Nanobody mutations against a PilZ domain-containing protein

The target, a PilZ domain-containing protein from Gammaproteobacteria: MKDQRQFLRKALHCTVSIFDENQKSVGVMADYSDTGIMIASYQAIAVNQTFHFSMIDLPGNSGTKRSGRIEVQSAWCDKINTTQFGTGFRLLKADDSAKQMFQSYDAAQ

The starting nanobody binder, numbered sequentially along its chain: QVQLVETGGGLVQAGGSLRLSCVASGGTSSIFEVGWFRQAPGKERDFVAGIFLRLGNTYYQDSVKGRFTISRDNAKNTVYLQMNSLKPEDTAVYYCKARTADEYGLYEPSNVWGRGTLVTVSS

Modelled complex:
Amino acid sequence: MKDQRQFLRKALHCTVSIFDENQKSVGVMADYSDTGIMIASYQAIAVNQTFHFSMIDLPGNSGTKRSGRIEVQSAWCDKINTTQFGTGFRLLKADDSAKQMFQSYDAAQ
Amino acid sequence: QVQLVETGGGLVQAGGSLRLSCVASGGTSSIFEVGWFRQAPGKERDFVAGIFLRLGNTYYQDSVKGRFTISRDNAKNTVYLQMNSLKPEDTAVYYCKARTADEYGLYEPSNVWGRGTLVTVSS
């Protein structure tokens, strides 16, 4: 891996909240890649299971909430601090809205 | 290998302020979260504050909310902990911790700890 003396690309300015099929809060997206996402949550998430989540954000400059649906499969879950768990997921599917949201995060780099 | 160096600790009077820095080097693009922890003598290491570097989400232990602020400067590979309104019970060795991942969603991340910096708050 290349040492660039920078953490990551330019930070995003919005929170991406994650909700389950019952519209209950699961947590927030902590990171993402082409193939997966990581969610920070206050409850542990079962691993090796498929979930259907909604992504909701409020981009800093637009003032308009966006919503997109994703299908993910949990791969690991561990405690990341005293109150929160981190869970890694493989991204299986994303609807058009979610794809546009991901594309906008990349463009903000 | 990711390495973390904490600086900014020292002796301060109650009510005072300190700013801690955690500077990361080596493989820093793999770091997705940095947290501050503290360990008082005879106690377990406790979480203080954390930040997810890409999306900027911050989290705090209840006892420090409103007094401590975690922030980042991704260009400098540095995470800060601004500590205001310090109390004697804030006395501890403060450690930063980085969590790293190669591929998100596929492999369990690794933890890296710094060596710590001592903060002493006198009455």

Every structure and binding outcome here is a computed prediction, not a measurement.

1. Is the Y104G variant's predicted binding stronger or weaker than the starting design's? Weaker, so the starting design remains the running best. In the binder's CDR3, Y104 hydrogen-bonds to target D31 and lies against D31, Y32, S33 and M38. Glycine has no side chain to do this, and the variant cannot be placed reliably.

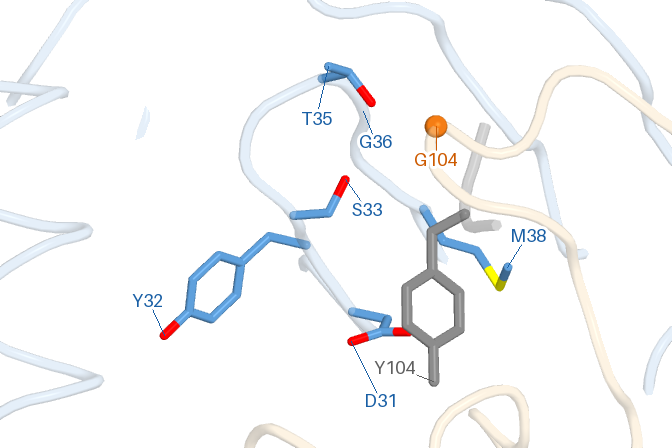
Y104G near target D31, Y32, S33 and M38, with the old side chain gray, the new one orange and target residues blue. Only one of the repeated predictions is pictured each time, with dashes for its possible hydrogen bonds; a bond that most other predictions lack is treated as absent in the text.

2. If N57L is introduced in CDR2, does predicted binding go down? No, it goes up, and the mutation is kept. Asparagine only grazes target T15, V28 and M29, whereas leucine rests on V28 and A30, nonpolar residues that probably suit it better. Binder R54 also trades a backbone hydrogen bond with target L12 for a bond to the Y32 backbone.

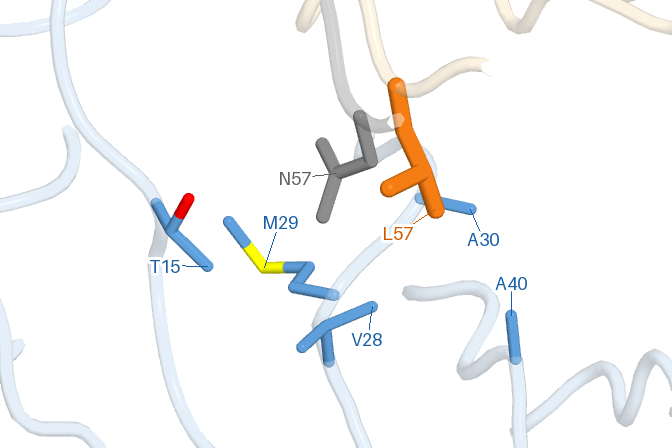
N57L beside target V28, M29 and A30.

3. With L57 in place, does Y104G make a better binder in the model? No, a worse one, and it is dropped. Here the tyrosine also touches target G36 and I37 and bonds through its backbone to W76, while still holding D31. Glycine again leaves the pose uncertain, suggesting that this side chain helps seat the loop.

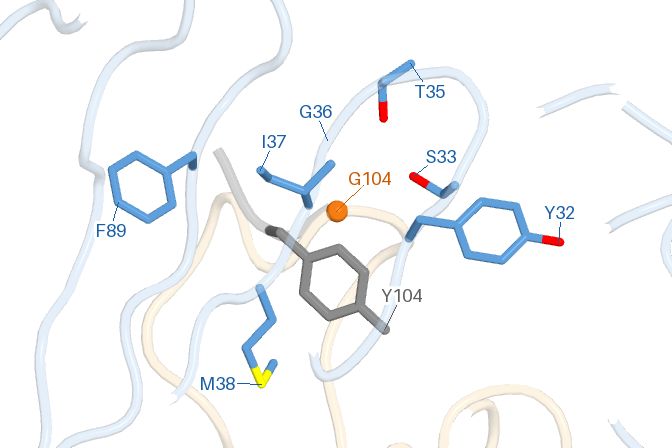
Y104G near target Y32, S33, G36, I37 and M38.

4. Say whether G105R, in CDR3, raises predicted binding. It does, and the variant becomes the running best. Glycine skims target A75, F89 and R90, and arginine merely brushes T35, so direct contact explains little. The benefit may come from a shift in pose: binder R99 now lies against target W76, Y104 bonds through its backbone to S33, and L106 meets D31. Binder R54 loses a salt bridge to target D31, and N77 leaves F7.

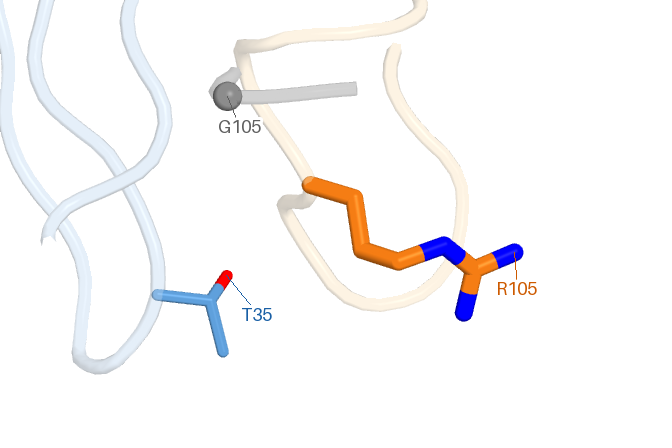
G105R near target T35, with the old binder overlaid on the new pose.

5. Are F52R and Y107N together expected to increase affinity? No, a large decrease is expected, and neither is kept. Binder F52, in CDR2, covers target A30, M38 and I80, while Y107, in CDR3, leans on T35 and R90. No dependable pose remains. A charge on that greasy patch could be costly, but either mutation may be responsible.

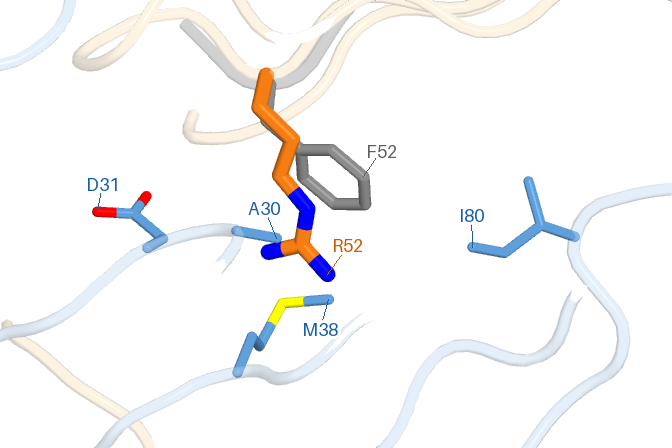
F52R near target A30, M38 and I80, with the variant overlaid on the earlier pose.

6. Which word fits the R99F variant's predicted binding, stronger or weaker? Weaker, by a wide margin, so R99 stays. This CDR3 arginine lies against target W76 and forms a salt bridge with D78. Phenylalanine could in principle stack on tryptophan but cannot pair with aspartate, which may be why no convincing complex emerges.

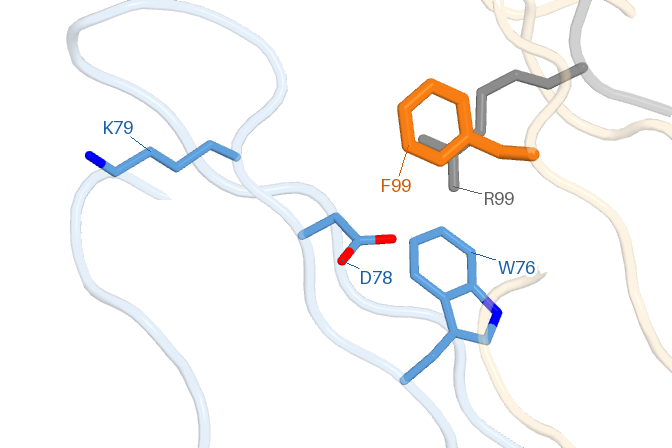
R99F near target W76, D78 and K79.

7. If Y107K and P109E both go into CDR3, does modelled binding drop? Yes, steeply, and the running best stands. The variant finds no clear placement. Lysine brings a positive charge near target R90, and glutamate replaces a proline resting on target W76, close to acidic D78. Either could be unfavorable, and this step cannot separate them.

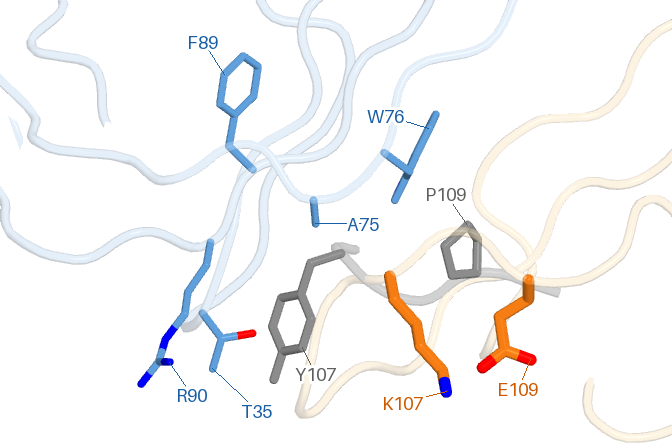
Y107K and P109E near target T35, W76 and R90.

8. Does R54Y, in CDR2, make a better predicted binder? No, a far worse one, and it is discarded. The arginine touches target D31, Y32 and Q109, hydrogen-bonds to the side chain and backbone of Y32, and forms a salt bridge with target D106. Tyrosine lacks the charge and flexibility this network seems to need, and the pose becomes unreliable.

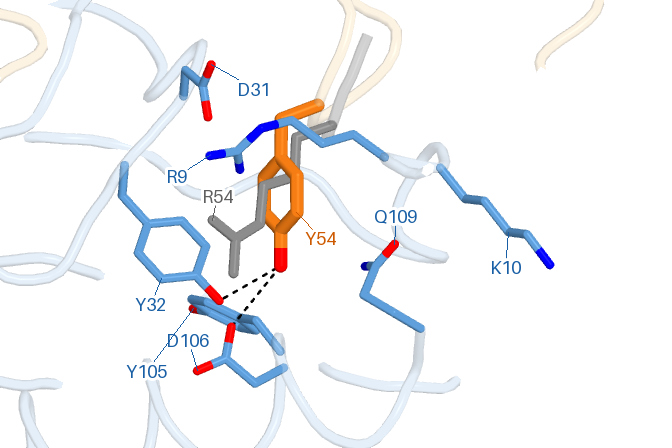
R54Y near target D31, Y32, D106 and Q109.

9. Say whether L55E, in CDR2, raises computed binding. It doesn't; it lowers it sharply, so leucine stays. L55 nestles among target L12, M29, A30, D31 and Y32. Glutamate would probably bury a negative charge in largely nonpolar surroundings next to D31, and the model cannot settle on a complex.

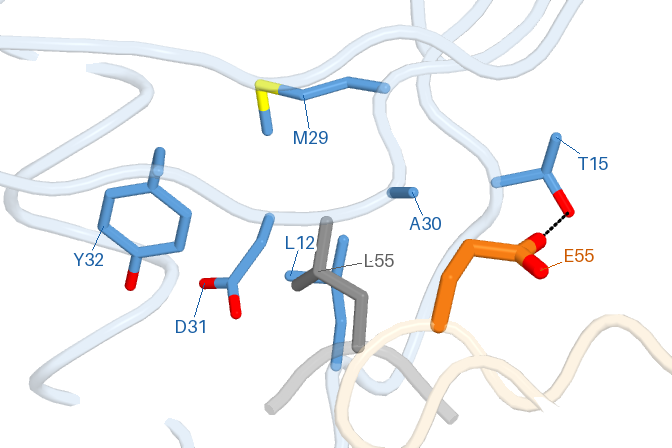
L55E among target L12, M29, A30, D31 and Y32.

10. Is combining E33P with R54W expected to increase affinity? No, a large decrease is expected, and both are dropped. Binder E33, in CDR1, hardly reaches target M38, though proline could distort its loop. Tryptophan removes the arginine's salt bridge to target D106. The lack of a trustworthy pose echoes step 8, but the proline may share the blame.

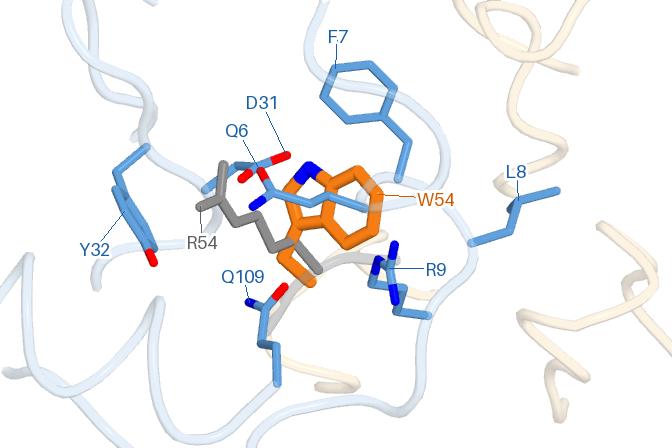
R54W near target D31, Y32 and Q109, with the variant overlaid on the earlier pose.

11. Is predicted binding stronger or weaker with F32L, in CDR1? Much weaker, so F32 is retained. Its ring sits against target M38, and with leucine the binder has no well-defined placement. Methionine pairs well with aromatic rings, so being hydrophobic may not be enough here, although this contact alone hardly explains so large a loss.

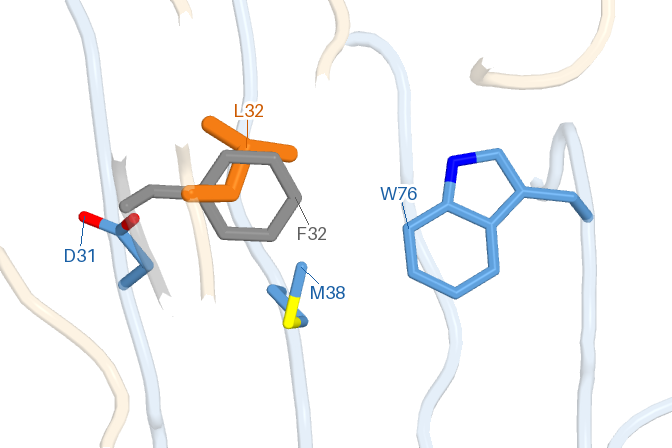
F32L near target D31, M38 and W76.

12. If Y104F is introduced, does predicted binding go down? Yes, a long way, and the tyrosine stays. In the running best it touches target D31 and S33, bonding to D31 by its side chain and to S33 by its backbone. Phenylalanine keeps the ring yet yields no secure pose. Like glycine, it lacks the hydroxyl, which points to the D31 bond as important.

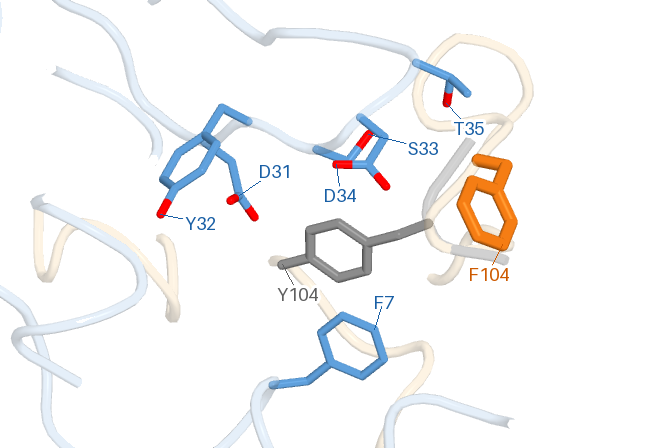
Y104F near target D31, Y32 and S33, with the variant overlaid on the earlier pose.

13. Does Y107F improve the binder in the model? No, it makes it worse and is not kept. The pose shifts, and contact with target T35 and R90 gives way to a backbone hydrogen bond with W76. Binder R54 and R105 gain salt bridges to target D31, but F52 leaves M38 and R54 loses its bond to the Y32 side chain. The tyrosine had no evident hydrogen bond, so why its hydroxyl matters is unclear.

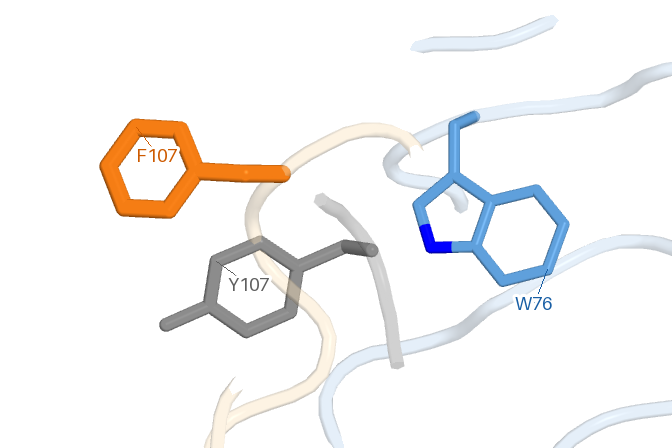
Y107F near target W76, with the old binder overlaid on the new pose.

14. Say whether F52V with P109M raises predicted binding. It doesn't; it lowers it greatly, and the running best is unchanged. Valine may be too short to span target A30, M38 and I80, while methionine gives up the rigidity of the proline against target W76. The complex is left unresolved, and neither mutation can be singled out.

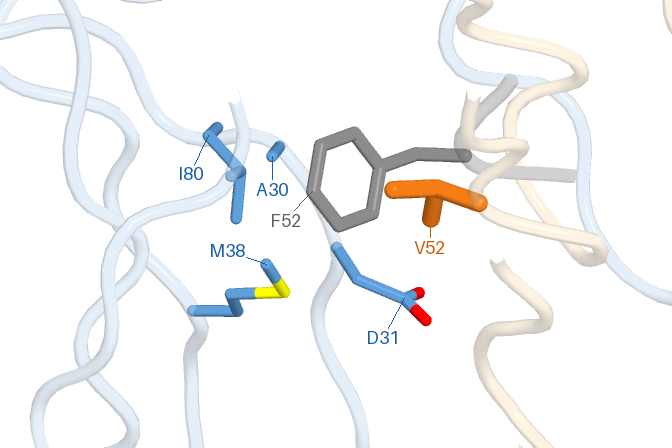
F52V near target A30, M38 and I80.

15. Are S29A and L55F together expected to increase affinity? Yes, a large increase is expected, and both are carried forward. In CDR1, serine grazes target R5, and alanine only skims D3 through Q6. In CDR2, phenylalanine keeps the leucine's contacts and extends to target C14 and V16. Binder V34 now meets target F7, while R54 gains contact with L12 and a salt bridge to D31, giving up target D106 and its bond to the Y32 side chain. Fuller filling of a hydrophobic pocket is a plausible cause, though L55F is never tested alone.

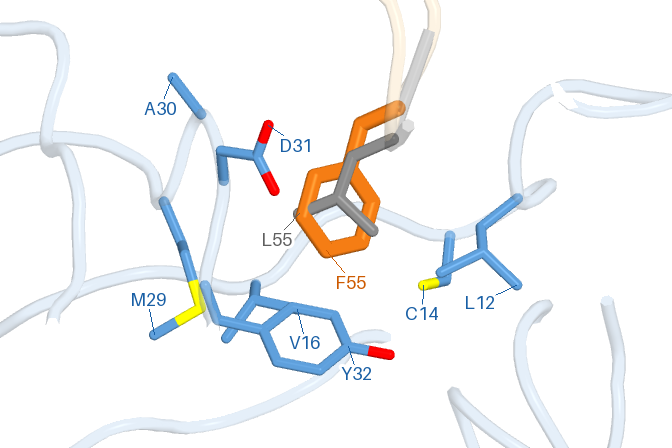
L55F among target L12, C14, V16, M29, A30 and Y32.

16. Is the variant with F52D and R99M predicted to bind more strongly or more weakly? Far more weakly, so neither is adopted. Aspartate puts a charge where the ring covered target A30, M38 and I80, and methionine cannot keep the salt bridge to target D78. No credible pose results, and either change could account for that.

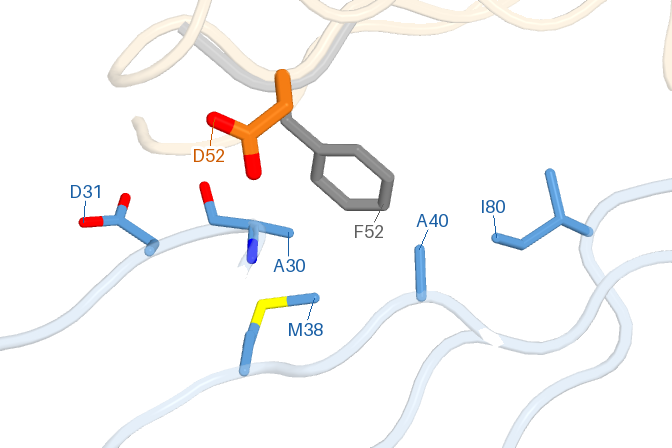
F52D near target A30, D31, M38 and I80, with the variant overlaid on the earlier pose.

17. If Y107L and P109Y are introduced, does computed binding go down? Yes, heavily, and both are dropped. Leucine still touches target R90 but loses T35, while the new tyrosine stays on W76 and adds a hydrogen bond to D78. Binder R72 and N77 gain contacts with target A11 and F7, but V34 leaves F7, F47 leaves I80, and Y60 loses its backbone bond to N81. These losses may outweigh the gains, with neither mutation isolated as the cause.

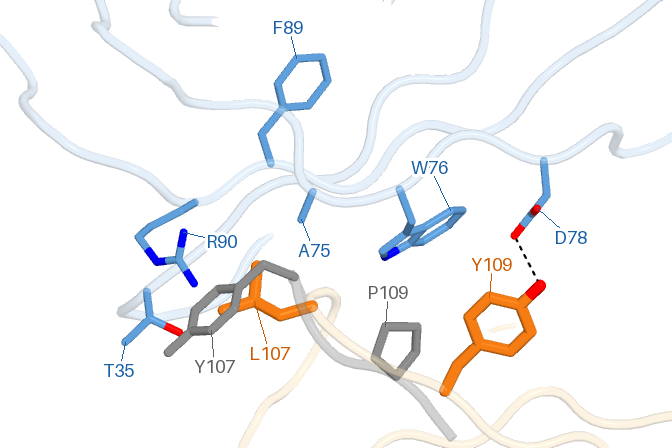
Y107L and P109Y near target T35, W76, D78 and R90.

The best design overall comes from step 15 and carries S29A, L55F, N57L and G105R. It has a confidently modelled interface and is predicted to bind far better than the starting nanobody.

Its sequence: QVQLVETGGGLVQAGGSLRLSCVASGGTASIFEVGWFRQAPGKERDFVAGIFLRFGLTYYQDSVKGRFTISRDNAKNTVYLQMNSLKPEDTAVYYCKARTADEYRLYEPSNVWGRGTLVTVSS

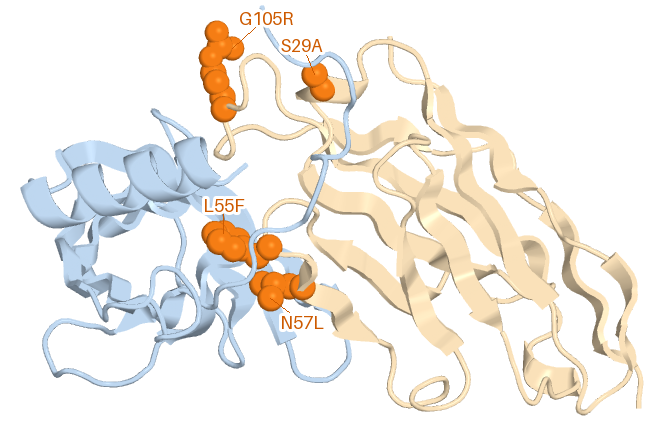
The final complex, with the target pale blue, the binder pale orange and side chains that differ from the start as orange spheres.

Against this target, the predictions favor a hydrophobic CDR2. That means phenylalanine at binder position 55, reaching target L12, C14, V16 and M29, and leucine at 57, beside target A30. Binder F52 over target A30, M38 and I80 also looks worth preserving, though it is only ever changed alongside another residue. In CDR1, the aromatic F32 is preferred to leucine against target M38.

Around this core, the predictions favor specific polar partners: binder R54 at target D31 and Y32, the hydroxyl of Y104 at D31, and R99 at D78 and W76. They also favor keeping binder Y107 against target T35 and R90 and, less certainly, P109 on W76. Arginine at binder position 105 seems to help indirectly, through the pose.

They argue against placing charges on the hydrophobic patches, exchanging R54 or R99 for aromatic residues, and stripping the hydroxyl from Y104 or Y107.